Mutating a nanobody against an Aha1-like domain

A tryptophan sits in a loop of the target, an Activator of Hsp90 ATPase homologue 1/2-like C-terminal domain-containing protein from Bacteroidota. It shares the binding site with three phenylalanines, two valines and several acidic side chains. The binder is a nanobody of 125 residues that meets this surface mainly through its third complementarity-determining loop, CDR3.

Target sequence: MKPGNLVATVLVGSPLDIVWKNWITPEDIKKWNIPFDNWCCPVVENEVKEGGRFFFRMETKDGREGFDHKGKYDEVIPLQYIKYTQDDGRKSVIEFQQIDRNTIVRESFEPEKLVPDEVQQEFCQSVLQRFKTYVEEKDEIAEQIKSG

Starting nanobody: QVQLVESGGGSVQAGGSLRLSCAASGSFFPNSYVGWFRQAPGKEREGVAALNTDRGKAYYANSVKGRFTVSLDNAKNTVYLQMNSLKPEDTALYYCAASRNYPPVNFFKGGATYWGQGTQVTVSA

Predicted structure:
Amino acid sequence: MKPGNLVATVLVGSPLDIVWKNWITPEDIKKWNIPFDNWCCPVVENEVKEGGRFFFRMETKDGREGFDHKGKYDEVIPLQYIKYTQDDGRKSVIEFQQIDRNTIVRESFEPEKLVPDEVQQEFCQSVLQRFKTYVEEKDEIAEQIKSG
Amino acid sequence: QVQLVESGGGSVQAGGSLRLSCAASGSFFPNSYVGWFRQAPGKEREGVAALNTDRGKAYYANSVKGRFTVSLDNAKNTVYLQMNSLKPEDTALYYCAASRNYPPVNFFKGGATYWGQGTQVTVSA
């Protein structure tokens, strides 16, 4: 039984195929996976397949502080969900569901014990919000170029 | 460079209260985290409470939620920890810590830039 999973959800104003591509592509991850304005995500390795590994480095722009997010993908069903296990053993599921021309992204994850639940949930939610903003702004620019 | 000096530790009976203070030598970094850690003998240091220096939202370890309150006086460059309903399990060396633009997730995992030397809190049964 796993009653203690935390959940974050966002509605992205873009189609599923666009949302999926931006979620998995390292060059996009480097741009949206940023905790704060003075931070960056300079290293992304992302083998999005069953048994593949991921490694994301987030750090301050001066490089003095940072942390890693790393683990293995347990199951990957393109355009539907990703299941992964972090190196500390905590499991997560990311689900994608298209509704009309929009996409719901939901992440359900096992919390770590050293961090209060609220802090972890809010952090995950803020990263999802940055992802939403990134994809929507990128998609709007692409539409403007095509129509002009 | 910020130096942190804790005070207000001491001995108290279970159910009692203490208020810790942490005076900083200069201003805390904006949009950063300050707060408290503790370490009991033979145990790992754990995050107790923290708050954002601009927004004032506070976060607490599950073990102290509802009993402890962290607060910040920016004018005095001082962060406080009000500890109520103390238990013997709260006995530890309490450290003040401050970060430099660091996410609260990482603060609670010990990702602080500046540390005080600690003040002892002892709670008798």
């Amino acid at each position: 039984m796993k009653p203690g999973n935390l959940v974050a959800t966002v509605l992205v104003g873009s189609p599923l195929d666009i949302v999926w591509k931006n979620w998995i592509t390292p060059e996009d991850i480097k741009k949206w996976n940023i905790p704060f304005d003075n931070w960056c995500c300079p290293v992304v390795e992302n083998e999005v397949k069953e048994g593949g590994r991921f490694f994301f480095r987030m750090e301050t722009k001066d490089g003095r502080e940072g942390f890693d997010h790393k683990g293995k993908y347990d199951e990957v069903i393109p355009l539907q969900y990703i299941k992964y296990t972090q190196d500390d053993g905590r499991k997560s599921v990311i689900e994608f569901q298209q509704i009309d021309r929009n996409t719901i992204v939901r992440e359900s994850f096992e919390p770590e014990k050293l961090v209060p639940d609220e802090v972890q949930q809010e952090f995950c939610q803020s990263v999802l919000q940055r992802f939403k903003t990134y994809v929507e702004e990128k998609d709007e620019i692409a539409e403007q170029i095509k129509s002009g | 460079q910020v130096q942190l000096v804790e005070s207000g530790g001491g001995s108290v009976q279970a159910g009692g209260s203490l208020r810790l203070s942490c005076a900083a030598s200069g201003s805390f970094f904006p949009n950063s985290y300050v707060g408290w850690f503790r370490q009991a003998p033979g145990k790992e240091r754990e995050g107790v409470a923290a708050l954002n220096t601009d927004r004032g939202k506070a976060y607490y370890a599950n073990s102290v939620k509802g009993r402890f309150t962290v607060s910040l006086d920016n004018a005095k460059n001082t962060v406080y920890l009000q500890m109520n309903s103390l238990k013997p399990e709260d006995t530890a060396l309490y450290y003040c810590a401050a970060s430099r633009n660091y996410p609260p997730v990482n603060f609670f995992k010990g990702g602080a830039t500046y540390w005080g030397q600690g003040t002892q809190v002892t709670v008798s049964a």

Every structure and every change in binding described here is a computed prediction that no measurement has confirmed. Residues are numbered sequentially along each chain, not by an antibody scheme.

At the start, CDR3 lays Tyr102 and Pro103 against target Trp39, while Pro104, Val105 and Phe108 gather around target Val119. The binder's Lys109 pairs with target Glu112, and its CDR2 residues Lys57 and Tyr59 reach target Glu118 and Glu122. Each mutant is made from, and compared with, the best design so far, called the parent sequence.

1. The way I see it, proline 104 to aspartate is a large predicted loss for binding. The proline rests on target Val119, whereas the mutant cannot be placed reliably on the target. Putting a charge against a hydrophobic side chain is a plausible cause, as is removing a ring that restrains the loop. The parent sequence stands.

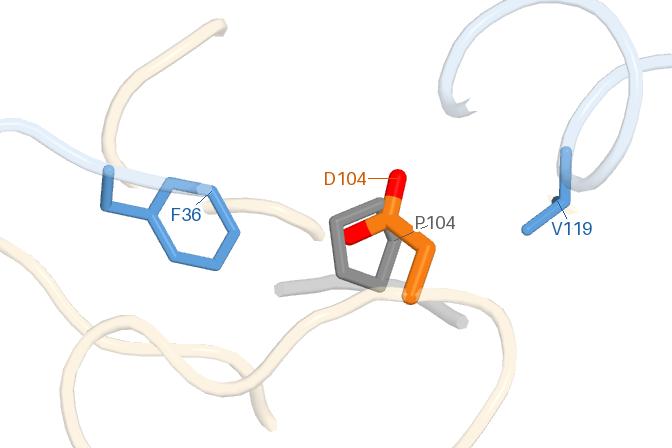
Proline 104 to aspartate, with the old side chain in gray, the new one in orange, and target Phe36 and Val119 in blue. Dashes in these pictures mark polar contacts in a single prediction; the description keeps to bonds found in a majority of the models.

2. Against the parent sequence, proline 103 to valine likely ties on predicted binding. Proline touches target Phe36 and Trp39, and valine keeps only Trp39. Elsewhere, binder Lys65 gains a salt bridge to target Glu118 as binder Lys57 loses one to target Glu122. One small nonpolar residue seems to serve about as well as the other, and proline stays.

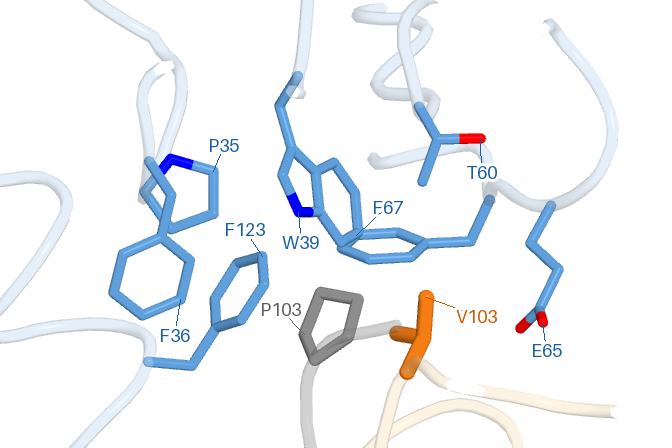
Proline 103 to valine, among target residues including Phe36, Trp39, Phe67 and Phe123.

3. If this binder is mutated from tyrosine 102 to glycine, it is predicted to bind the target more strongly. The tyrosine lies against target Trp39 and Glu65, while glycine only grazes Trp39. Binder Val105 now reaches target Phe67 and binder Asn106 hydrogen-bonds to target Glu65, though binder Lys109 leaves target Val115. Removing the ring may let the rest of the loop settle better. This mutant becomes the parent sequence.

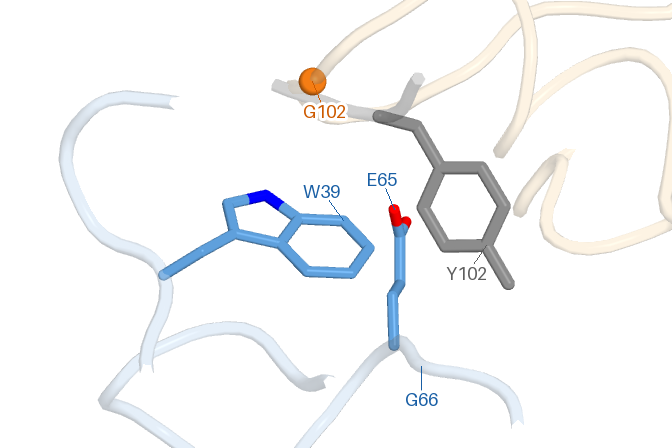
Tyrosine 102 to glycine, beside target Trp39, Glu65 and Gly66.

4. As I read it, lysine 57 to proline is a non-event for predicted binding. The salt bridge to target Glu122 disappears and proline finds no lasting partner, while binder Asn101 picks up target Phe36. Either the bridge is worth little or the new contact offsets it. The mutation is not kept.

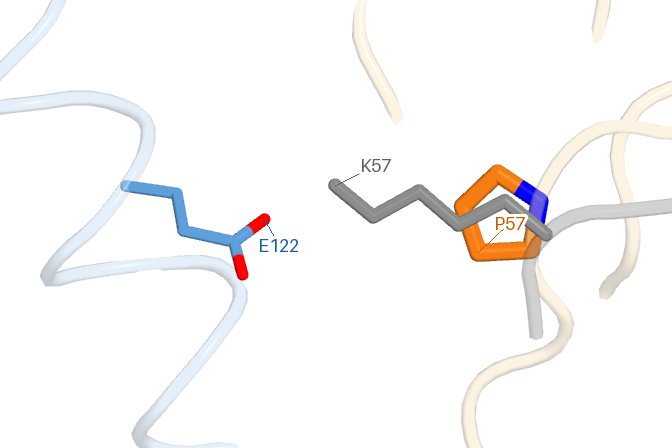
Lysine 57 to proline, with target Glu122.

5. Against the parent sequence, phenylalanine 108 to tyrosine with threonine 113 to valine likely loses heavily on predicted binding. In the parent, Phe108 covers target Val115, Pro116 and Val119, and Thr113 hydrogen-bonds to target Glu65. The mutant has no trustworthy bound arrangement. A hydroxyl on a nonpolar patch or a lost hydrogen bond could be responsible, but the two cannot be separated, and both mutations are dropped.

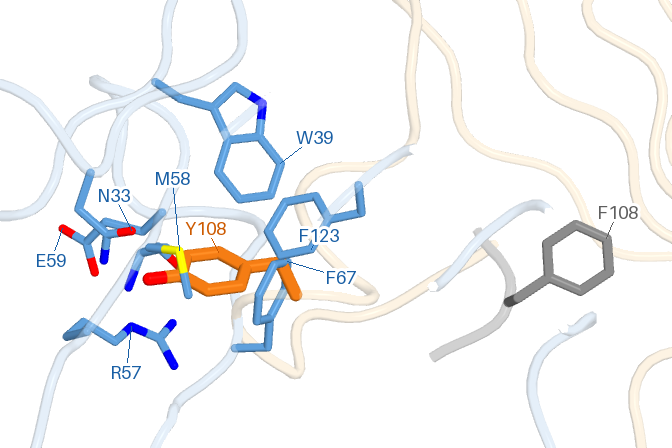
Phenylalanine 108 to tyrosine, with the mutant laid onto the earlier design's pose and target residues including Trp39, Phe67 and Phe123.

6. With lysine 109 changed to arginine, the binder is expected to bind much more strongly. Both residues form a salt bridge with target Glu112 and lie near the like charge of target Arg90, but arginine also presses against Glu112. Its broad, flat guanidinium group probably fits that glutamate better. Binder Tyr33 and Pro103 also gain target Phe36 and Phe123 respectively, although binder Val105 and Asn106 give up some contacts. Arginine is carried forward.

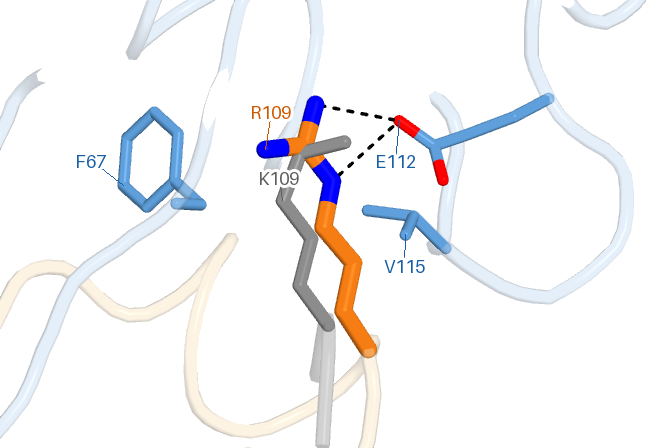
Lysine 109 to arginine, with target Phe67, Glu112 and Val115.

7. The way I see it, glycine 102 to glutamate is a large loss for computed binding. Glycine only brushes target Phe36 and Trp39. Glutamate makes fuller contact with Trp39 but brings its negative charge close to target Glu65, and binder Asn31 loses target Phe36. Repulsion, with no side-chain hydrogen bond to repay it, is a likely cause in this loop arrangement. The parent sequence is unchanged.

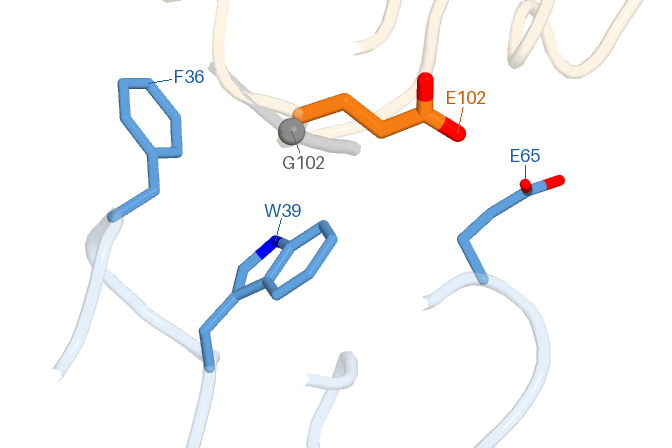
Glycine 102 to glutamate, with target Phe36, Trp39 and Glu65.

8. Against the parent sequence, valine 105 to alanine likely loses by a wide margin on predicted binding. Valine spans target Val115 and Phe123, whereas alanine reaches only Val115. Binder Asn31 and Tyr33 also come away from target Phe36. The shorter side chain presumably leaves a gap in the hydrophobic center of the interface, and valine is retained.

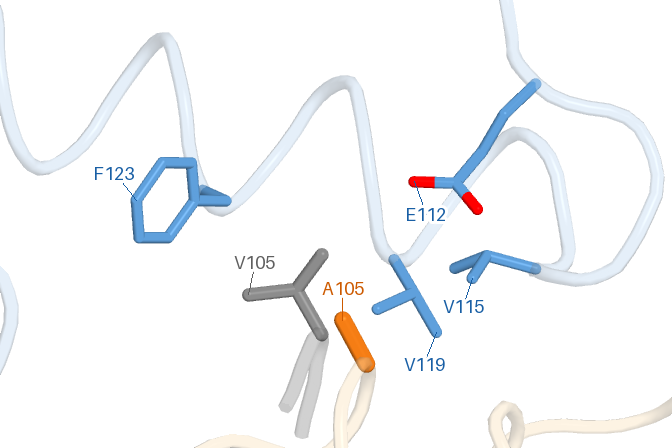
Valine 105 to alanine, with target Glu112, Val115, Val119 and Phe123.

9. If the binder takes both valine 105 to alanine and phenylalanine 108 to tryptophan, it is predicted to bind far less strongly. Alanine again misses target Phe123, and tryptophan keeps target Val115 and Pro116 but loses Val119. Since alanine alone gives a large predicted loss, the lesson is only that a bigger ring nearby fails to rescue it. Neither mutation is kept.

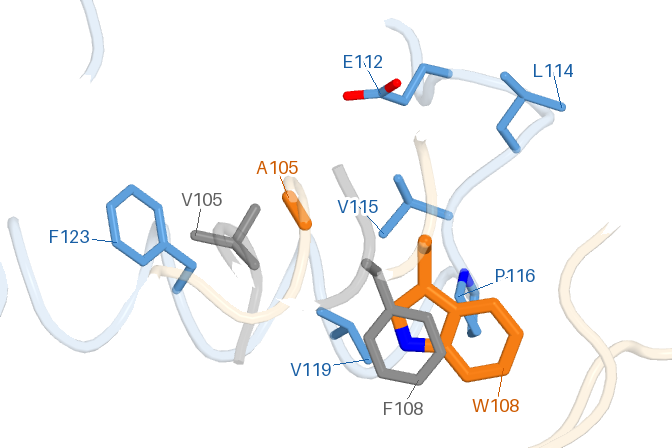
Valine 105 to alanine and phenylalanine 108 to tryptophan, with target residues including Val115, Pro116, Val119 and Phe123.

10. To my eye, glycine 102 to glutamate with proline 103 to leucine is a predicted gain for binding. Leucine keeps proline's contacts with target Phe36, Trp39 and Phe123 and adds Pro35 and Phe67. Glutamate, though still near the charge of target Glu65, now hydrogen-bonds to target Asn38 and Trp39, and both new residues make backbone hydrogen bonds to Glu65. The binder's framework residue Asn62 also engages target Asp117, while its Asn31, Tyr33 and Thr113 lose contacts. Only leucine distinguishes this mutant from mutant 7, so it accounts for the turnaround, probably by filling the aromatic pocket and freeing the backbone from proline's ring. Whether it needs the glutamate is untested. Both mutations enter the parent sequence.

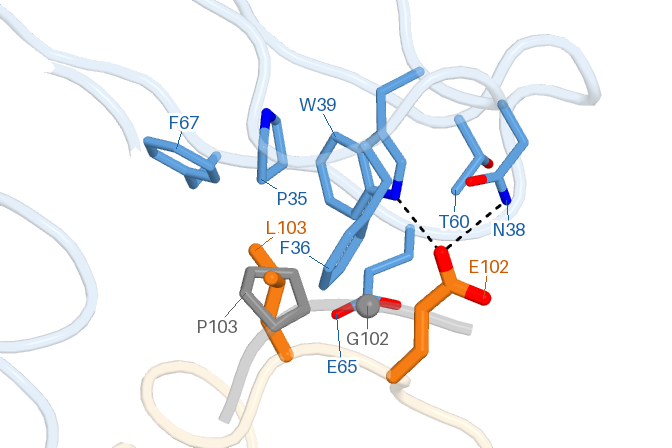
Glycine 102 to glutamate and proline 103 to leucine, with target residues including Phe36, Asn38, Trp39, Glu65 and Phe67.

11. Against the parent sequence, arginine 100 to aspartate likely ties on modelled binding. A like-charge approach to target Arg64 gives way to a backbone hydrogen bond with the same residue. However, binder Val105 loses target Phe123, which may cancel any benefit. Arginine remains.

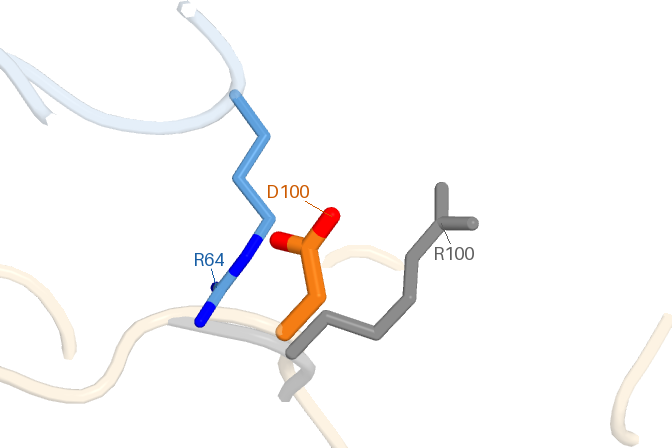
Arginine 100 to aspartate, with target Arg64.

12. If glycine 111 is changed to lysine, the binder is expected to bind about as strongly. Glycine has no persistent contact, and lysine merely skims target Gly66. The position seems to lie at the edge of the interface, where a long side chain is tolerated but has little to do. The parent sequence stands.

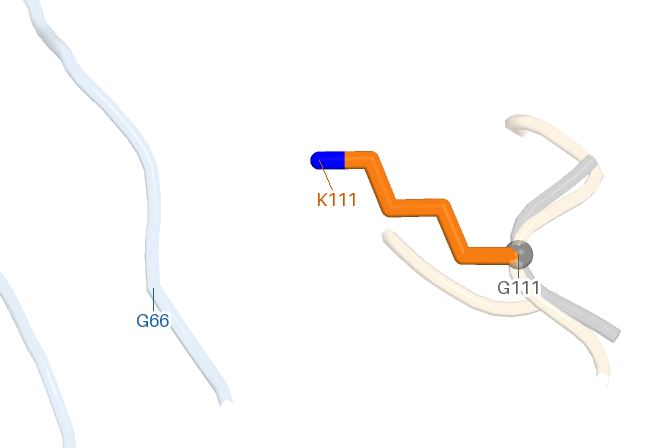
Glycine 111 to lysine, with target Gly66.

13. The way I see it, proline 30 to aspartate with phenylalanine 108 to tryptophan is a predicted loss for binding. Position 30, in CDR1, has no stable hold on the target in either form, and tryptophan meets the same target Val115, Pro116 and Val119 as phenylalanine. The contacts do not explain the loss, and neither mutation can be singled out. Both are discarded.

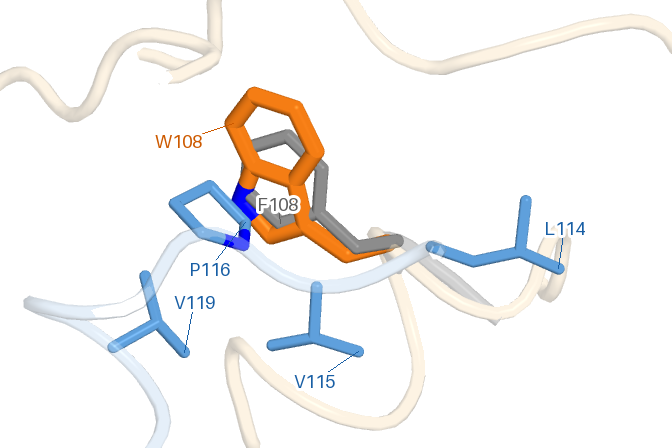
Phenylalanine 108 to tryptophan, with target Leu114, Val115, Pro116 and Val119.

14. Against the parent sequence, asparagine 101 to serine with arginine 109 to glycine likely loses badly on predicted binding. Serine hydrogen-bonds to target Glu65, where asparagine simply rests against it. Glycine forfeits the salt bridge to target Glu112 and hardly reaches target Val115, and binder Asn62 loses contacts with target Asp117. Given mutant 6, the missing arginine is the natural suspect, although serine may contribute. Neither is carried forward.

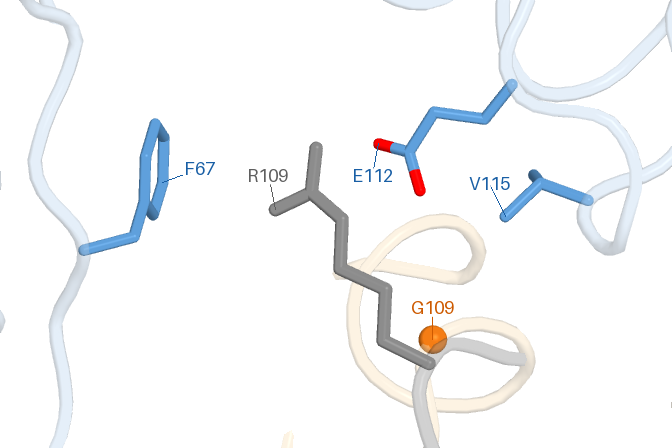
Arginine 109 to glycine, with target Phe67, Glu112 and Val115.

15. If the binder carries asparagine 101 to serine and phenylalanine 108 to tryptophan, it is predicted to bind less strongly. Serine again hydrogen-bonds to target Glu65, and tryptophan keeps phenylalanine's partners, but binder Asn62 lets go of target Asp117. That contact suffers in both serine mutants, which hints at a shift in how the nanobody sits. Neither mutation is tested alone, so the cause stays open, and the parent sequence is retained.

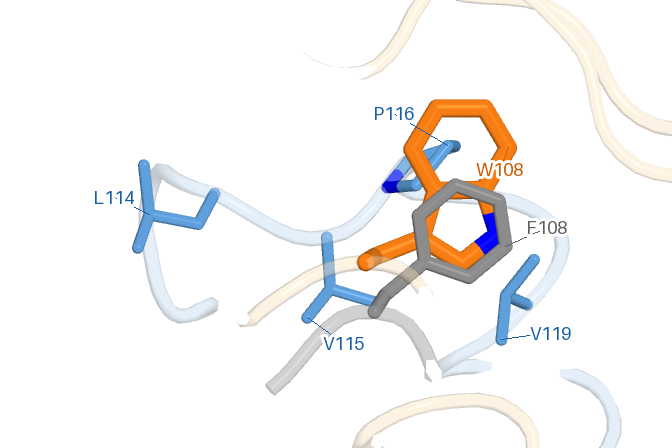
Phenylalanine 108 to tryptophan, beside target Leu114, Val115, Pro116 and Val119.

16. As I read it, asparagine 101 to methionine is a non-event for computed binding. Both side chains lean on target Glu65, and no other contact changes. The asparagine amide therefore appears dispensable, but methionine offers no advantage and is not adopted.

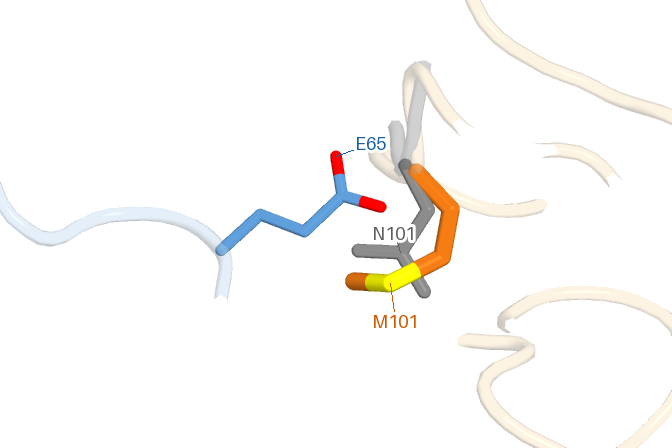
Asparagine 101 to methionine, with target Glu65.

17. Against the parent sequence, glutamate 102 to phenylalanine likely loses on predicted binding. Phenylalanine keeps the backbone hydrogen bond to target Glu65, removes the like-charge pairing and touches target Phe36, but it gives up the hydrogen bonds to target Asn38 and Trp39. With leucine next door, those bonds seem to be worth more than an aromatic contact. Glutamate stays.

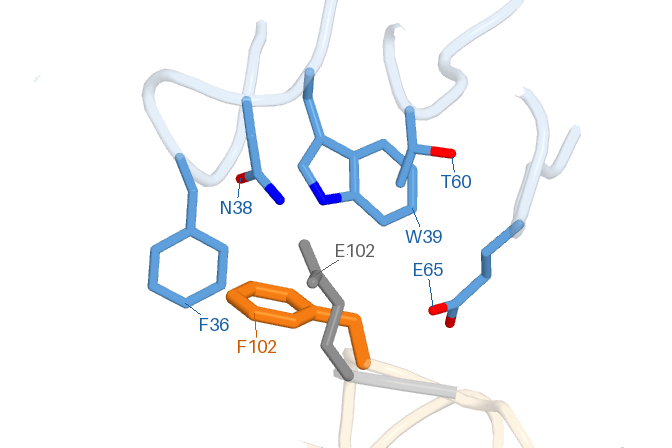
Glutamate 102 to phenylalanine, with target Phe36, Asn38, Trp39, Thr60 and Glu65.

18. If this binder is mutated from leucine 103 to lysine, it is expected to bind far less strongly. Of leucine's nonpolar partners, target Pro35, Phe36, Trp39, Phe67 and Phe123, lysine retains only Phe36. The backbone hydrogen bond to target Glu65 goes too, as do the bonds from binder Glu102 to target Asn38 and Trp39. The pocket probably resists burying a charged amine, and the neighboring residues are unsettled with it. Leucine is retained.

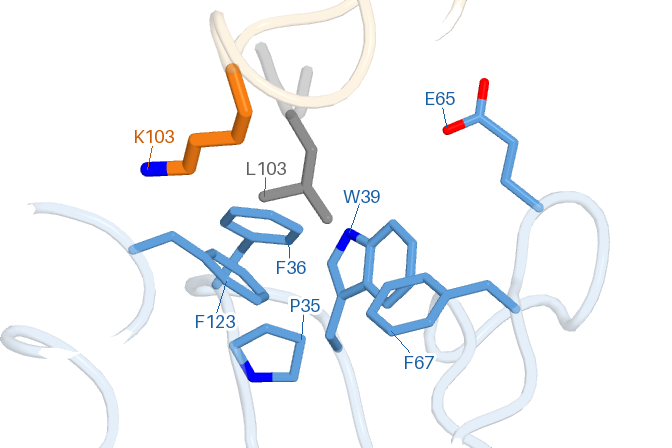
Leucine 103 to lysine, with target Pro35, Phe36, Trp39, Glu65, Phe67 and Phe123.

The best design overall is mutant 10, which is predicted to bind far more strongly than the starting nanobody. Its net mutations are tyrosine 102 to glutamate, proline 103 to leucine and lysine 109 to arginine.

Final sequence: QVQLVESGGGSVQAGGSLRLSCAASGSFFPNSYVGWFRQAPGKEREGVAALNTDRGKAYYANSVKGRFTVSLDNAKNTVYLQMNSLKPEDTALYYCAASRNELPVNFFRGGATYWGQGTQVTVSA

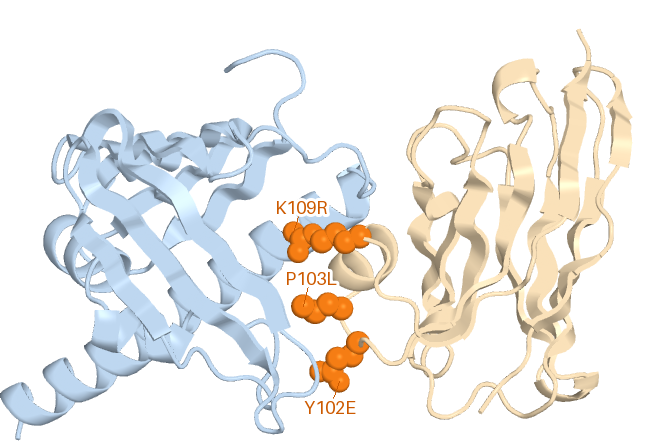
The whole final complex, with the target in pale blue, the binder in pale orange and the side chains that differ from the start as orange spheres.

Against this target, the predictions favor a CDR3 with a hydrophobic center and polar partners on either side. Binder position 103 does best with leucine, which reaches across the pocket of target Pro35, Phe36, Trp39, Phe67 and Phe123. Binder Pro104, Val105 and Phe108 cover the adjoining surface around target Val115 and Val119, with position 105 needing more bulk than alanine. Phenylalanine is the safest choice at 108, although its replacements appear only in double mutants. On one flank, arginine at 109 is preferred to lysine opposite target Glu112. On the other, glutamate at 102 hydrogen-bonds to target Asn38 and Trp39 when leucine follows it, but fares poorly beside proline.

The predictions disfavor aspartate at binder position 104 and lysine at 103, which suggests keeping charge out of the hydrophobic center. They also argue against aromatic rings at 102 and, less directly, against giving up the salt bridge at 109. Binder positions 57, 100, 101 and 111 each tolerate the single mutation tried there, with no predicted gain.